Scientist: The target is the HTH-type transcriptional regulator YwnA: MDTKFAQAIHALVYISETTEIASSQALAKSVGTNPSHIRKITSMLKQAALIESSQGKAGFTLVKPKESITLAEIYQAVHPDKYLFNLHQTPHPQCPIGKRISLVLKPTFDQFKQDLANSLGTKTLSQLIDDLYYSTNNSTL

The starting design is an antibody Fv: VH: QVQLVQSGAEVKKPGASVKVSCKAFGYTFTGYPIHWVRQAPGQGLEWVGWILIGTGNTNYAQKFQGRVTMTRDTSISTAYMELSRLRSDDTAVYYCARGLRRTPHLAIWGQGTMVTVSS VL: DIQMTQSPSSVSASVGDRVTIACRASESLFNGRNWYQQRPGKAPQLLIYAISTLQSGVPSRFSGSGSGTDFTLTINSLQPEDFATYYCQQVGLGTATFGGGTKLEIK

This is the structural model for those sequences.
């Protein structure tokens, strides 16, 4: 099971809400993962222009307000286009189904990707943080 | 205009219960949580708990767990706080307050309800 | 449980003075750090939320700052209407805690 999306969200919540320096070490400790893995996550978030680090400042900060960061942007940052509903590349070349199945599946899979992107686009990092502040030990969403 | 209007002052004996109401005006009641905060005479603010109006979910400060119940009636846009087994040190002004969209930023406050507990 | 230490408990100052009020949380916590003003006989009013963001309608002479366990409210150029009690608040997960308050008296 791929946990990069959840870990990216966790990292962004920490960066947004901590009063401490949001260093790679602090993020690895909070997320409960090794420093190498957290550096992969933060690199993807930086490349997606969601976080930054500055010369002379320790730690990461958000590039834009938490109200403007959608779950769709976070998902895309850590899953760039490749990992949901992939088409198999080499169907049997002499099978009539194999020759046509990708043409049939692609519109359906594209619609599923778009539906997921639309759904993720309706929720922001700020809304998740608000839900965190109204959580309990046996909270259910 | 957004406002919270609370019920009138109460005088109770030790061991009784009190139920304070908080009526909301000017906004979608189910869209925001209501917090309850009290202030004993001459003392500071003390958070009692919150209720999520949409779901009815609550969370209470540990000090009040087992004695406080927060409810709401969405048909009349009213939140309630009931405190049982009253003691003299429960004498306080009780405020309801609304945050900005599910946050504990308490931007809108009721006028307060004085509850006096005396033998 | 979060413990809050607010200092000073009271301060006397003159109109035009700069006043700084401090809060220290028992733990390094999240940015849910707010300041409230309470005038005598009135409900509290939100001044600052998320450490440094002014609530709508709050004069720019109020400012907030903080990092780690410490955060402050500063009032530049104190005005007569600023005579009030001030409370800090730390929001935890599912809970909130107020500081003990600072009574600001005008000399």
């Amino acid at each position: 099971m791929d946990t990069k999306f959840a870990q990216a969200i966790h990292a962004l919540v920490y960066i947004s809400e901590t009063t401490e320096i949001a260093s790679s070490q602090a993020l690895a400790k909070s997320v409960g993962t090794n420093p190498s893995h957290i550096r992969k996550i933060t690199s993807m978030l930086k490349q997606a222009a969601l976080i930054e680090s500055s010369q002379g400042k320790a730690g990461f900060t958000l590039v834009k307000p938490k109200e403007s960061i959608t779950l769709a942007e976070i998902y895309q940052a850590v899953h760039p286009d490749k990992y949901l509903f992939n088409l198999h590349q080499t169907p049997h070349p002499q099978c009539p189904i194999g020759k046509r199945i990708s043409l049939v599946l692609k519109p359906t899979f594209d619609q599923f990707k778009q539906d997921l992107a639309n759904s993720l686009g309706t929720k922001t990092l700020s809304q998740l943080i608000d839900d965190l502040y109204y959580s309990t030990n046996n909270s259910t969403l | 205009q957004v406002q919270l209007v609370q019920s009138g002052a109460e005088v109770k004996k030790p061991g009784a219960s009190v139920k304070v109401s908080c009526k909301a005006f000017g906004y979608t009641f189910t869209g925001y949580p209501i917090h309850w905060v009290r202030q004993a005479p001459g003392q500071g603010l003390e958070w009692v708990g919150w209720i999520l109006i949409g779901t009815g979910n609550t969370n209470y400060a540990q000090k009040f767990q087992g004695r406080v119940t927060m409810t709401r009636d969405t048909s009349i846009s009213t939140a309630y706080m009931e405190l049982s087994r009253l003691r003299s040190d429960d004498t306080a002004v009780y405020y309801c307050a609304r945050g900005l969209r599910r946050t504990p930023h308490l931007a809108i406050w009721g006028q307060g309800t004085m509850v006096t507990v005396s033998s | 449980d979060i413990q809050m230490t607010q200092s000073p408990s009271s301060v006397s100052a003159s109109v035009g003075d700069r006043v700084t009020i401090a809060c220290r949380a028992s733990e390094s916590l999240f940015n849910g750090r707010n300041w409230y003003q309470q005038r005598p006989g009135k409900a509290p009013q939100l001044l600052i939320y998320a450490i440094s963001t002014l609530q709508s309608g709050v004069p720019s002479r109020f400012s907030g700052s903080g990092s780690g366990t410490d955060f402050t409210l500063t009032i530049n150029s104190l005005q007569p209407e600023d005579f009030a009690t001030y409370y800090c608040q730390q929001v935890g997960l599912g809970t909130a805690t107020f500081g003990g308050g600072t009574k600001l008296e005008i000399k």

How does it sit on the target?

Colleague: All structures and outcomes here come from computational prediction, not measurement. Numbering is sequential along each chain, and binder residues are labelled heavy or light.

The antibody covers two patches where target helices give way to loops. At one, target Tyr134 lies against heavy Pro33, His35, Trp50, Leu52 and Pro104, while target Tyr133 meets heavy Pro104 and light Val91 and Gly94. Heavy Arg102 forms a salt bridge with target Asp131. At the other, the light chain's CDR-L1 loop runs along target Ser16 to Glu20, making side-chain and backbone hydrogen bonds.

Scientist: What happens with heavy W50V and heavy N59Y?

Colleague: The modelled interaction gets much weaker, so the start remains the working design. In CDR-H2, heavy Trp50 rests against target Tyr134 and Thr136, and heavy Asn59 also touches that threonine. The mutant cannot be placed reliably. Losing the broad tryptophan ring or crowding the site with tyrosine could each be responsible.

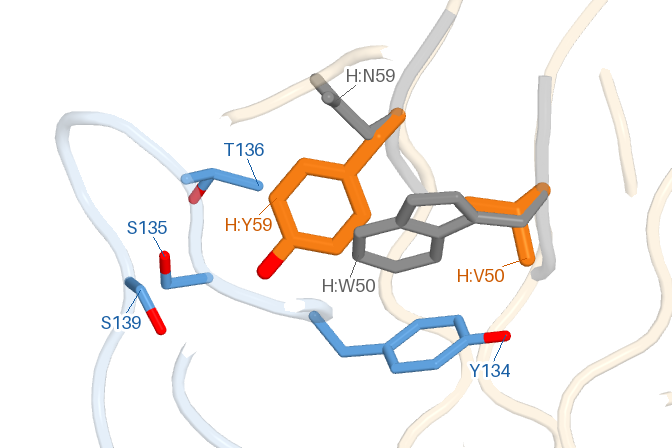
Heavy W50V and N59Y are laid onto the earlier pose near target Tyr134 and Thr136, with old side chains gray, new ones orange and target residues blue. The close-ups each come from a single predicted structure, whose polar contacts are dashed; some don't hold up in repeat predictions, and the text doesn't count them.

Scientist: And light N31Y?

Colleague: It comes out behind in the prediction and is dropped. Light Asn31, in CDR-L1, hydrogen-bonds to the backbone of target Ser16 and Glu17 and lies against the latter. The mutant's placement is uncertain, but a bulky, rigid ring may fit poorly so near the target backbone.

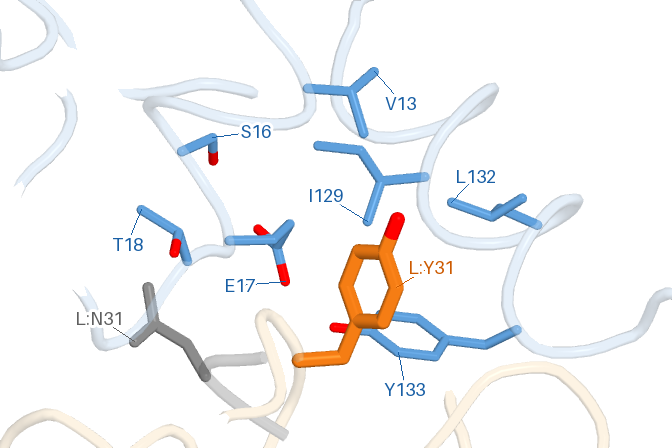
Light N31Y is laid onto the earlier pose near target Ser16, Glu17 and Thr18.

Scientist: What about heavy W50F with light S28N?

Colleague: The prediction is about level, and neither is kept. Heavy Phe50 still touches target Tyr134 but no longer reaches Thr136. In CDR-L1, light Asn28 retains serine's hydrogen bonds to target Thr19 and Glu20, without the packing against Glu20. Light Asn31 also loses its bond to target Ser16, and light Arg33 its contact with target Thr19. These losses seem to be tolerated or offset.

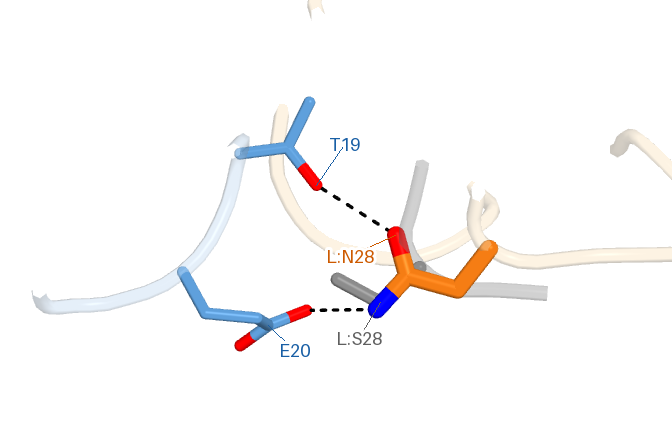
Light S28N is shown beside target Thr19 and Glu20.

Scientist: How do heavy H35V and light V91I fare?

Colleague: They fall far behind in the prediction and are discarded. Heavy His35, in CDR-H1, touches and hydrogen-bonds to target Tyr134, while light Val91, in CDR-L3, sits against target Tyr133. No dependable pose emerges. Valine's side chain cannot supply histidine's hydrogen bond, and the larger isoleucine might crowd its neighbour, so either could matter.

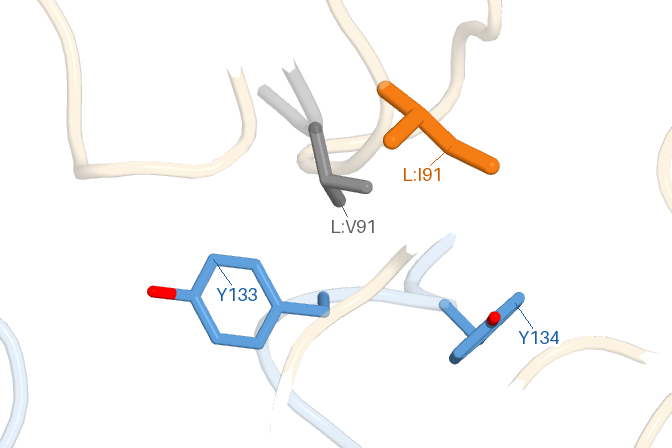
Light V91I is shown with target Tyr133 and Tyr134.

Scientist: What do light N31K and light G92E do?

Colleague: The modelled interaction gets stronger, and this mutant becomes the working design. Light Lys31 preserves the hydrogen bonds to target Ser16 and Glu17, and its packing spreads from Glu17 to Ser16 and Thr18. A long, flexible, positive side chain plausibly suits this acidic stretch. Light Glu92, in CDR-L3, only grazes target Tyr133, as glycine does. The contacts point toward lysine, though this pair cannot settle the credit.

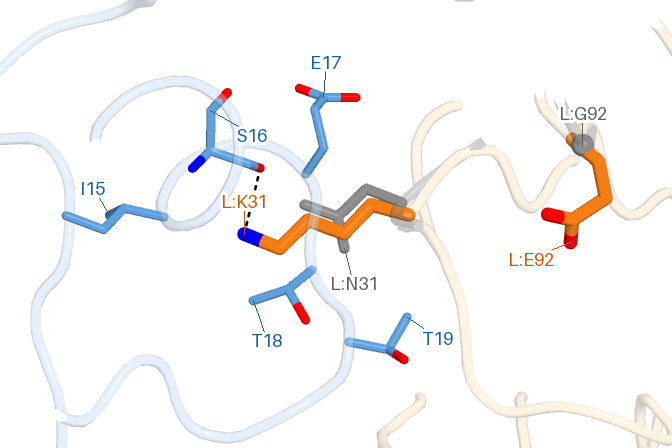
Light N31K and G92E are shown with target Ile15 through Thr19.

Scientist: What about light R33H?

Colleague: Predicted binding weakens, so arginine stays. Light Arg33, in CDR-L1, touches target Thr19, whereas histidine finds no lasting contact. Light Lys31 loses its packing against target Thr18, and light Leu93 against target Tyr133. A new salt bridge between heavy Arg101 and target Asp130 apparently does not compensate.

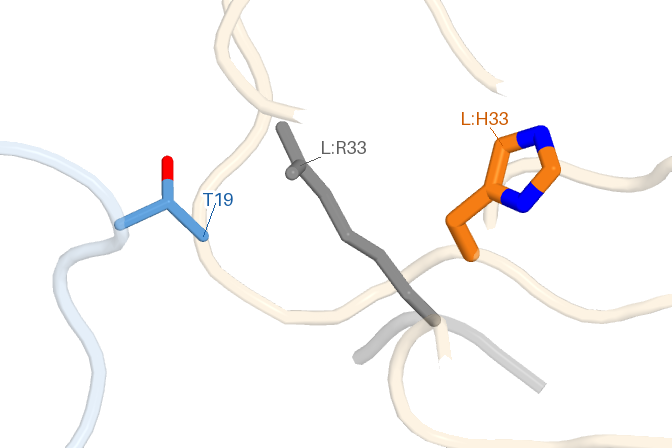
Light R33H is shown near target Thr19.

Scientist: And heavy W50Y together with light F30N?

Colleague: That mutant comes out far behind in the prediction and is set aside. In the working design, heavy Trp50 meets target Tyr134 and Thr136, and light Phe30, in CDR-L1, meets target Glu17 and Tyr133. Both replacements are smaller and more polar, which may cost hydrophobic packing, but there is no trustworthy pose to confirm it.

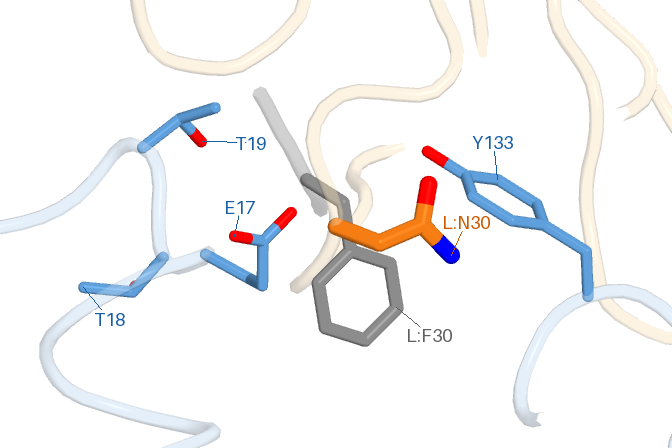
Light F30N is shown with target Glu17, Thr18, Thr19 and Tyr133.

Scientist: How does light K31N with light A96I compare?

Colleague: The modelled interaction is weaker, and neither carries forward. Light Asn31 keeps the hydrogen bonds but gives up lysine's packing against target Ser16 and Thr18. Light position 96, in CDR-L3, has no consistent target contact as either residue, although an indirect effect is possible.

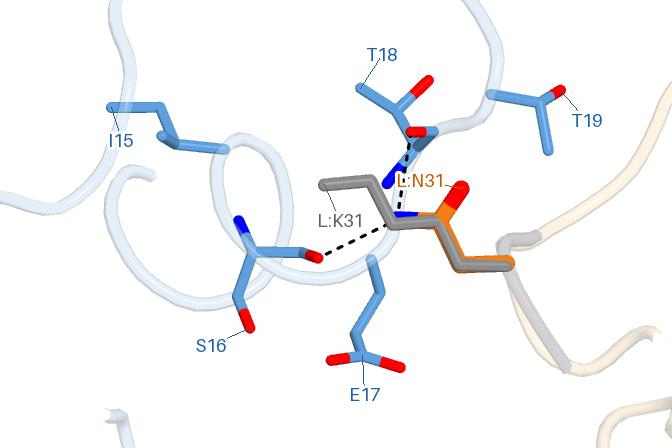
Light K31N is shown against target Ile15 through Thr19.

Scientist: And light K31N alone?

Colleague: It also comes out behind in the prediction, so lysine stays. The same packing against target Ser16 and Thr18 disappears. Because light Glu92 is still present, this isolates a benefit from light Lys31, probably through its longer reach or its charge.

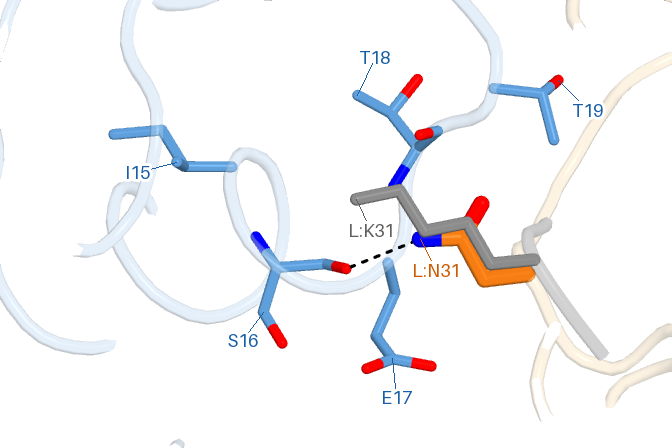
The single substitution light K31N is shown with target Ser16, Glu17 and Thr18.

Scientist: What comes of heavy R101Q plus light K31S?

Colleague: Predicted binding drops sharply, and the working design stands. Heavy Arg101, in CDR-H3, has a salt bridge to target Glu67 that neutral glutamine cannot form. Serine is probably too short to follow light Lys31 along target Ser16 to Thr18. Each removes a positive charge near a target glutamate, but the pose is unresolved and their shares are unknown.

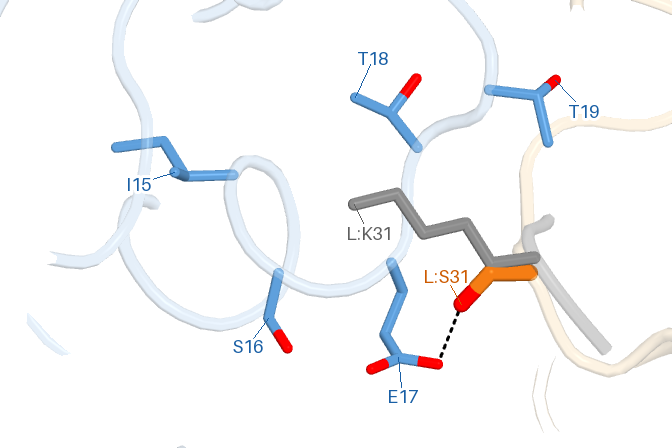
Light K31S is shown alongside target Ile15 through Thr19.

Scientist: What about heavy R102A and light G94K?

Colleague: The modelled interaction gets far weaker, so both are dropped. Alanine cannot replace the salt bridge from heavy Arg102, in CDR-H3, to target Asp131. Light Gly94, in CDR-L3, bonds backbone to backbone with target Tyr133, and lysine might disfavor the loop shape this requires. With no reliable placement, both explanations remain inferences.

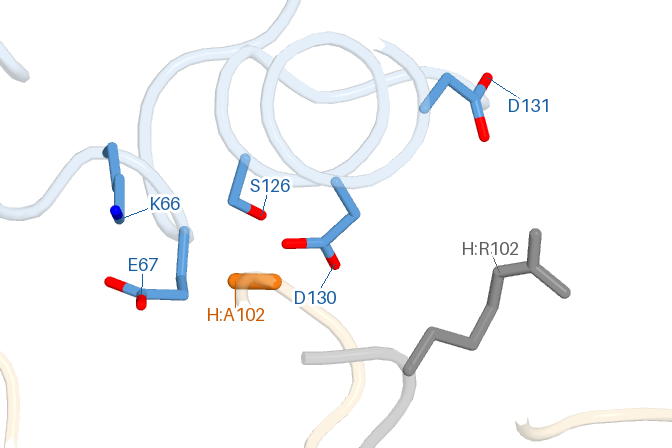
Heavy R102A is laid onto the earlier pose near target Asp130 and Asp131.

Scientist: How does light F30L do?

Colleague: It comes out ahead in the prediction and joins the working design. Light Leu30 keeps phenylalanine's contact with target Glu17 but leaves target Tyr133, while neighbouring light Leu29 gains packing against target Glu20. A smaller side chain that is still hydrophobic may let the loop settle more comfortably.

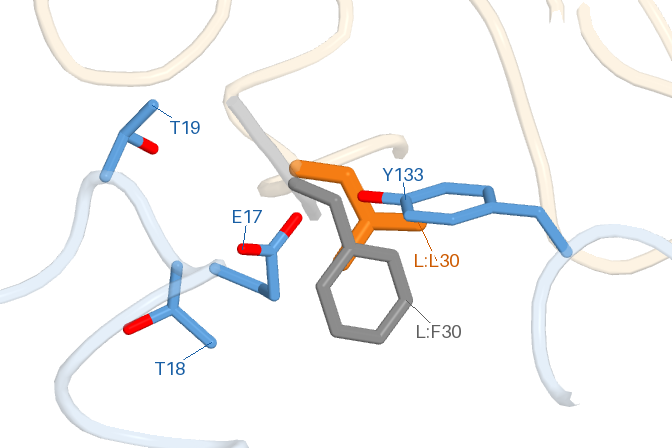
Light F30L is shown with target Glu17, Thr18, Thr19 and Tyr133.

Scientist: And heavy H105Y?

Colleague: The modelled interaction is essentially unchanged, and histidine stays. Neither residue engages the target steadily from this CDR-H3 position, which may explain the indifference.

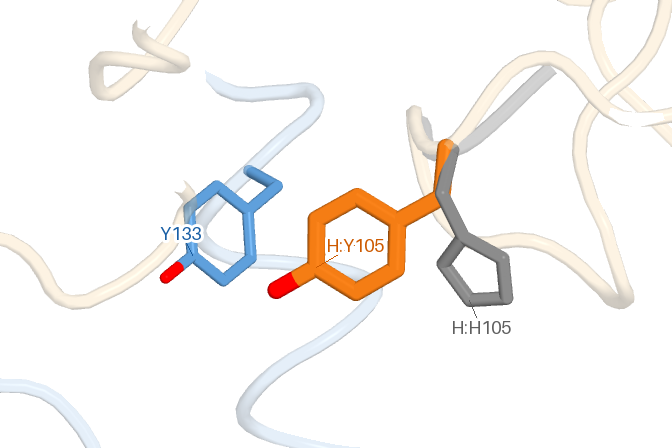
Heavy H105Y is shown with target Tyr133.

Scientist: What happens with heavy P104V?

Colleague: It roughly ties in the prediction and is not adopted. Valine lies against target Tyr133 and Tyr134 just as proline does, and light Leu30 picks up contact with target Tyr133. This CDR-H3 position seems to accept either compact nonpolar residue.

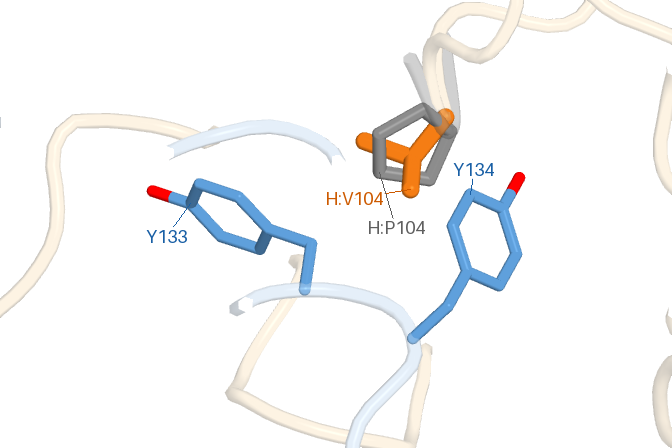
Heavy P104V is shown beside target Tyr133 and Tyr134.

Scientist: What about light G32A with light A96S?

Colleague: The modelled interaction strengthens, and both enter the working design. In CDR-L1, light Gly32 only brushes target Tyr133, whereas alanine, with its added methyl group, packs against it. Light Leu29 gains a hydrogen bond from its backbone to target Thr18, while light Lys31 loses packing against target Ser16. Light Ser96, like the alanine it replaces, has no stable target contact. Filling a small gap is a plausible explanation, but neither substitution is tested alone.

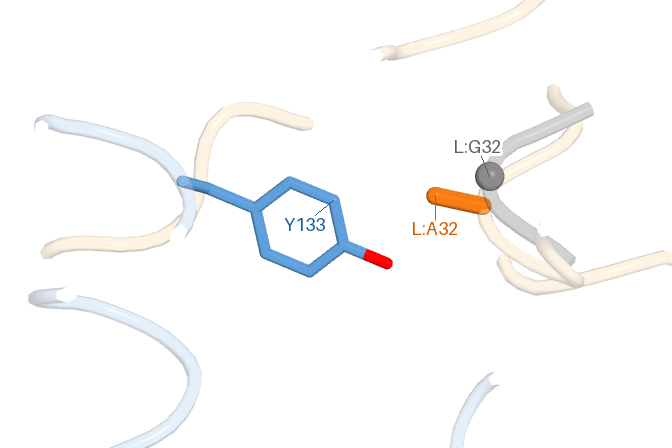
Light G32A is shown next to target Tyr133.

Scientist: And light R33S?

Colleague: This mutant comes out behind in the prediction, so arginine is retained. Light Arg33 now only skims target Thr19, and serine makes no regular contact, yet the bond from light Leu29 to target Thr18 disappears. Direct contact explains little here. Since histidine also disturbs nearby contacts, arginine may help support the loop's shape.

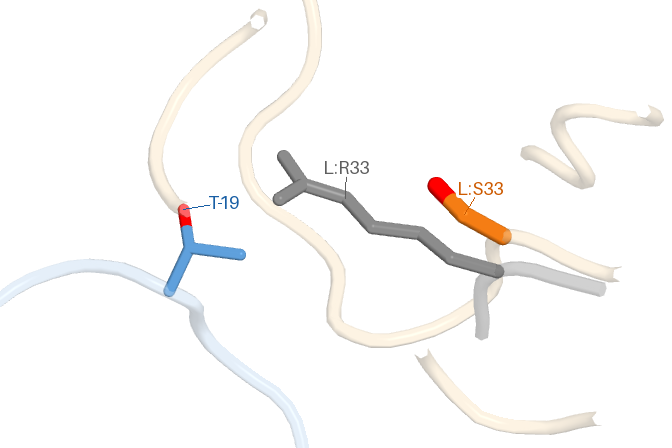
Light R33S is shown near target Thr19.

Scientist: Which design is best overall?

Colleague: The predictions favor the one carrying light F30L, N31K, G32A, G92E and A96S, with the heavy chain unchanged: VH: QVQLVQSGAEVKKPGASVKVSCKAFGYTFTGYPIHWVRQAPGQGLEWVGWILIGTGNTNYAQKFQGRVTMTRDTSISTAYMELSRLRSDDTAVYYCARGLRRTPHLAIWGQGTMVTVSS VL: DIQMTQSPSSVSASVGDRVTIACRASESLLKARNWYQQRPGKAPQLLIYAISTLQSGVPSRFSGSGSGTDFTLTINSLQPEDFATYYCQQVELGTSTFGGGTKLEIK

It comes out far ahead of the start in the prediction, although confidence in its modelled interface is only moderate.

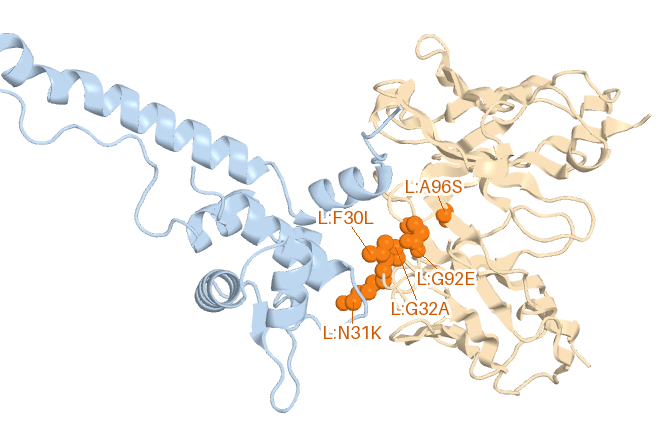
The whole final complex is shown with the target pale blue, the binder pale orange and side chains that differ from the start as orange spheres.

Scientist: So what does this target want from a binder?

Colleague: Around target Tyr133 and Tyr134, the predictions favor close packing backed by hydrogen bonds. That means keeping heavy His35 as a polar partner, a hydrophobic ring such as tryptophan or phenylalanine at heavy 50, a compact nonpolar residue at heavy 104, and small residues like light Ala32, Val91 and Gly94. Heavy Arg102 supplies a positive partner for target Asp131. Much of this rests on paired substitutions, so the individual requirements are tentative.

Along target Glu17 to Glu20, they favor a CDR-L1 loop that bonds backbone to backbone, with hydrophobic leucine at light 30, long, positive lysine at light 31 and arginine at light 33. Single substitutions support all three choices.

They disfavor tyrosine or asparagine at light 31, and histidine or serine at light 33, however slight that arginine's contact looks. The largest predicted losses come from pairs that disturb the residues around the two target tyrosines or remove a salt-bridging CDR-H3 arginine, so those places call for the most caution.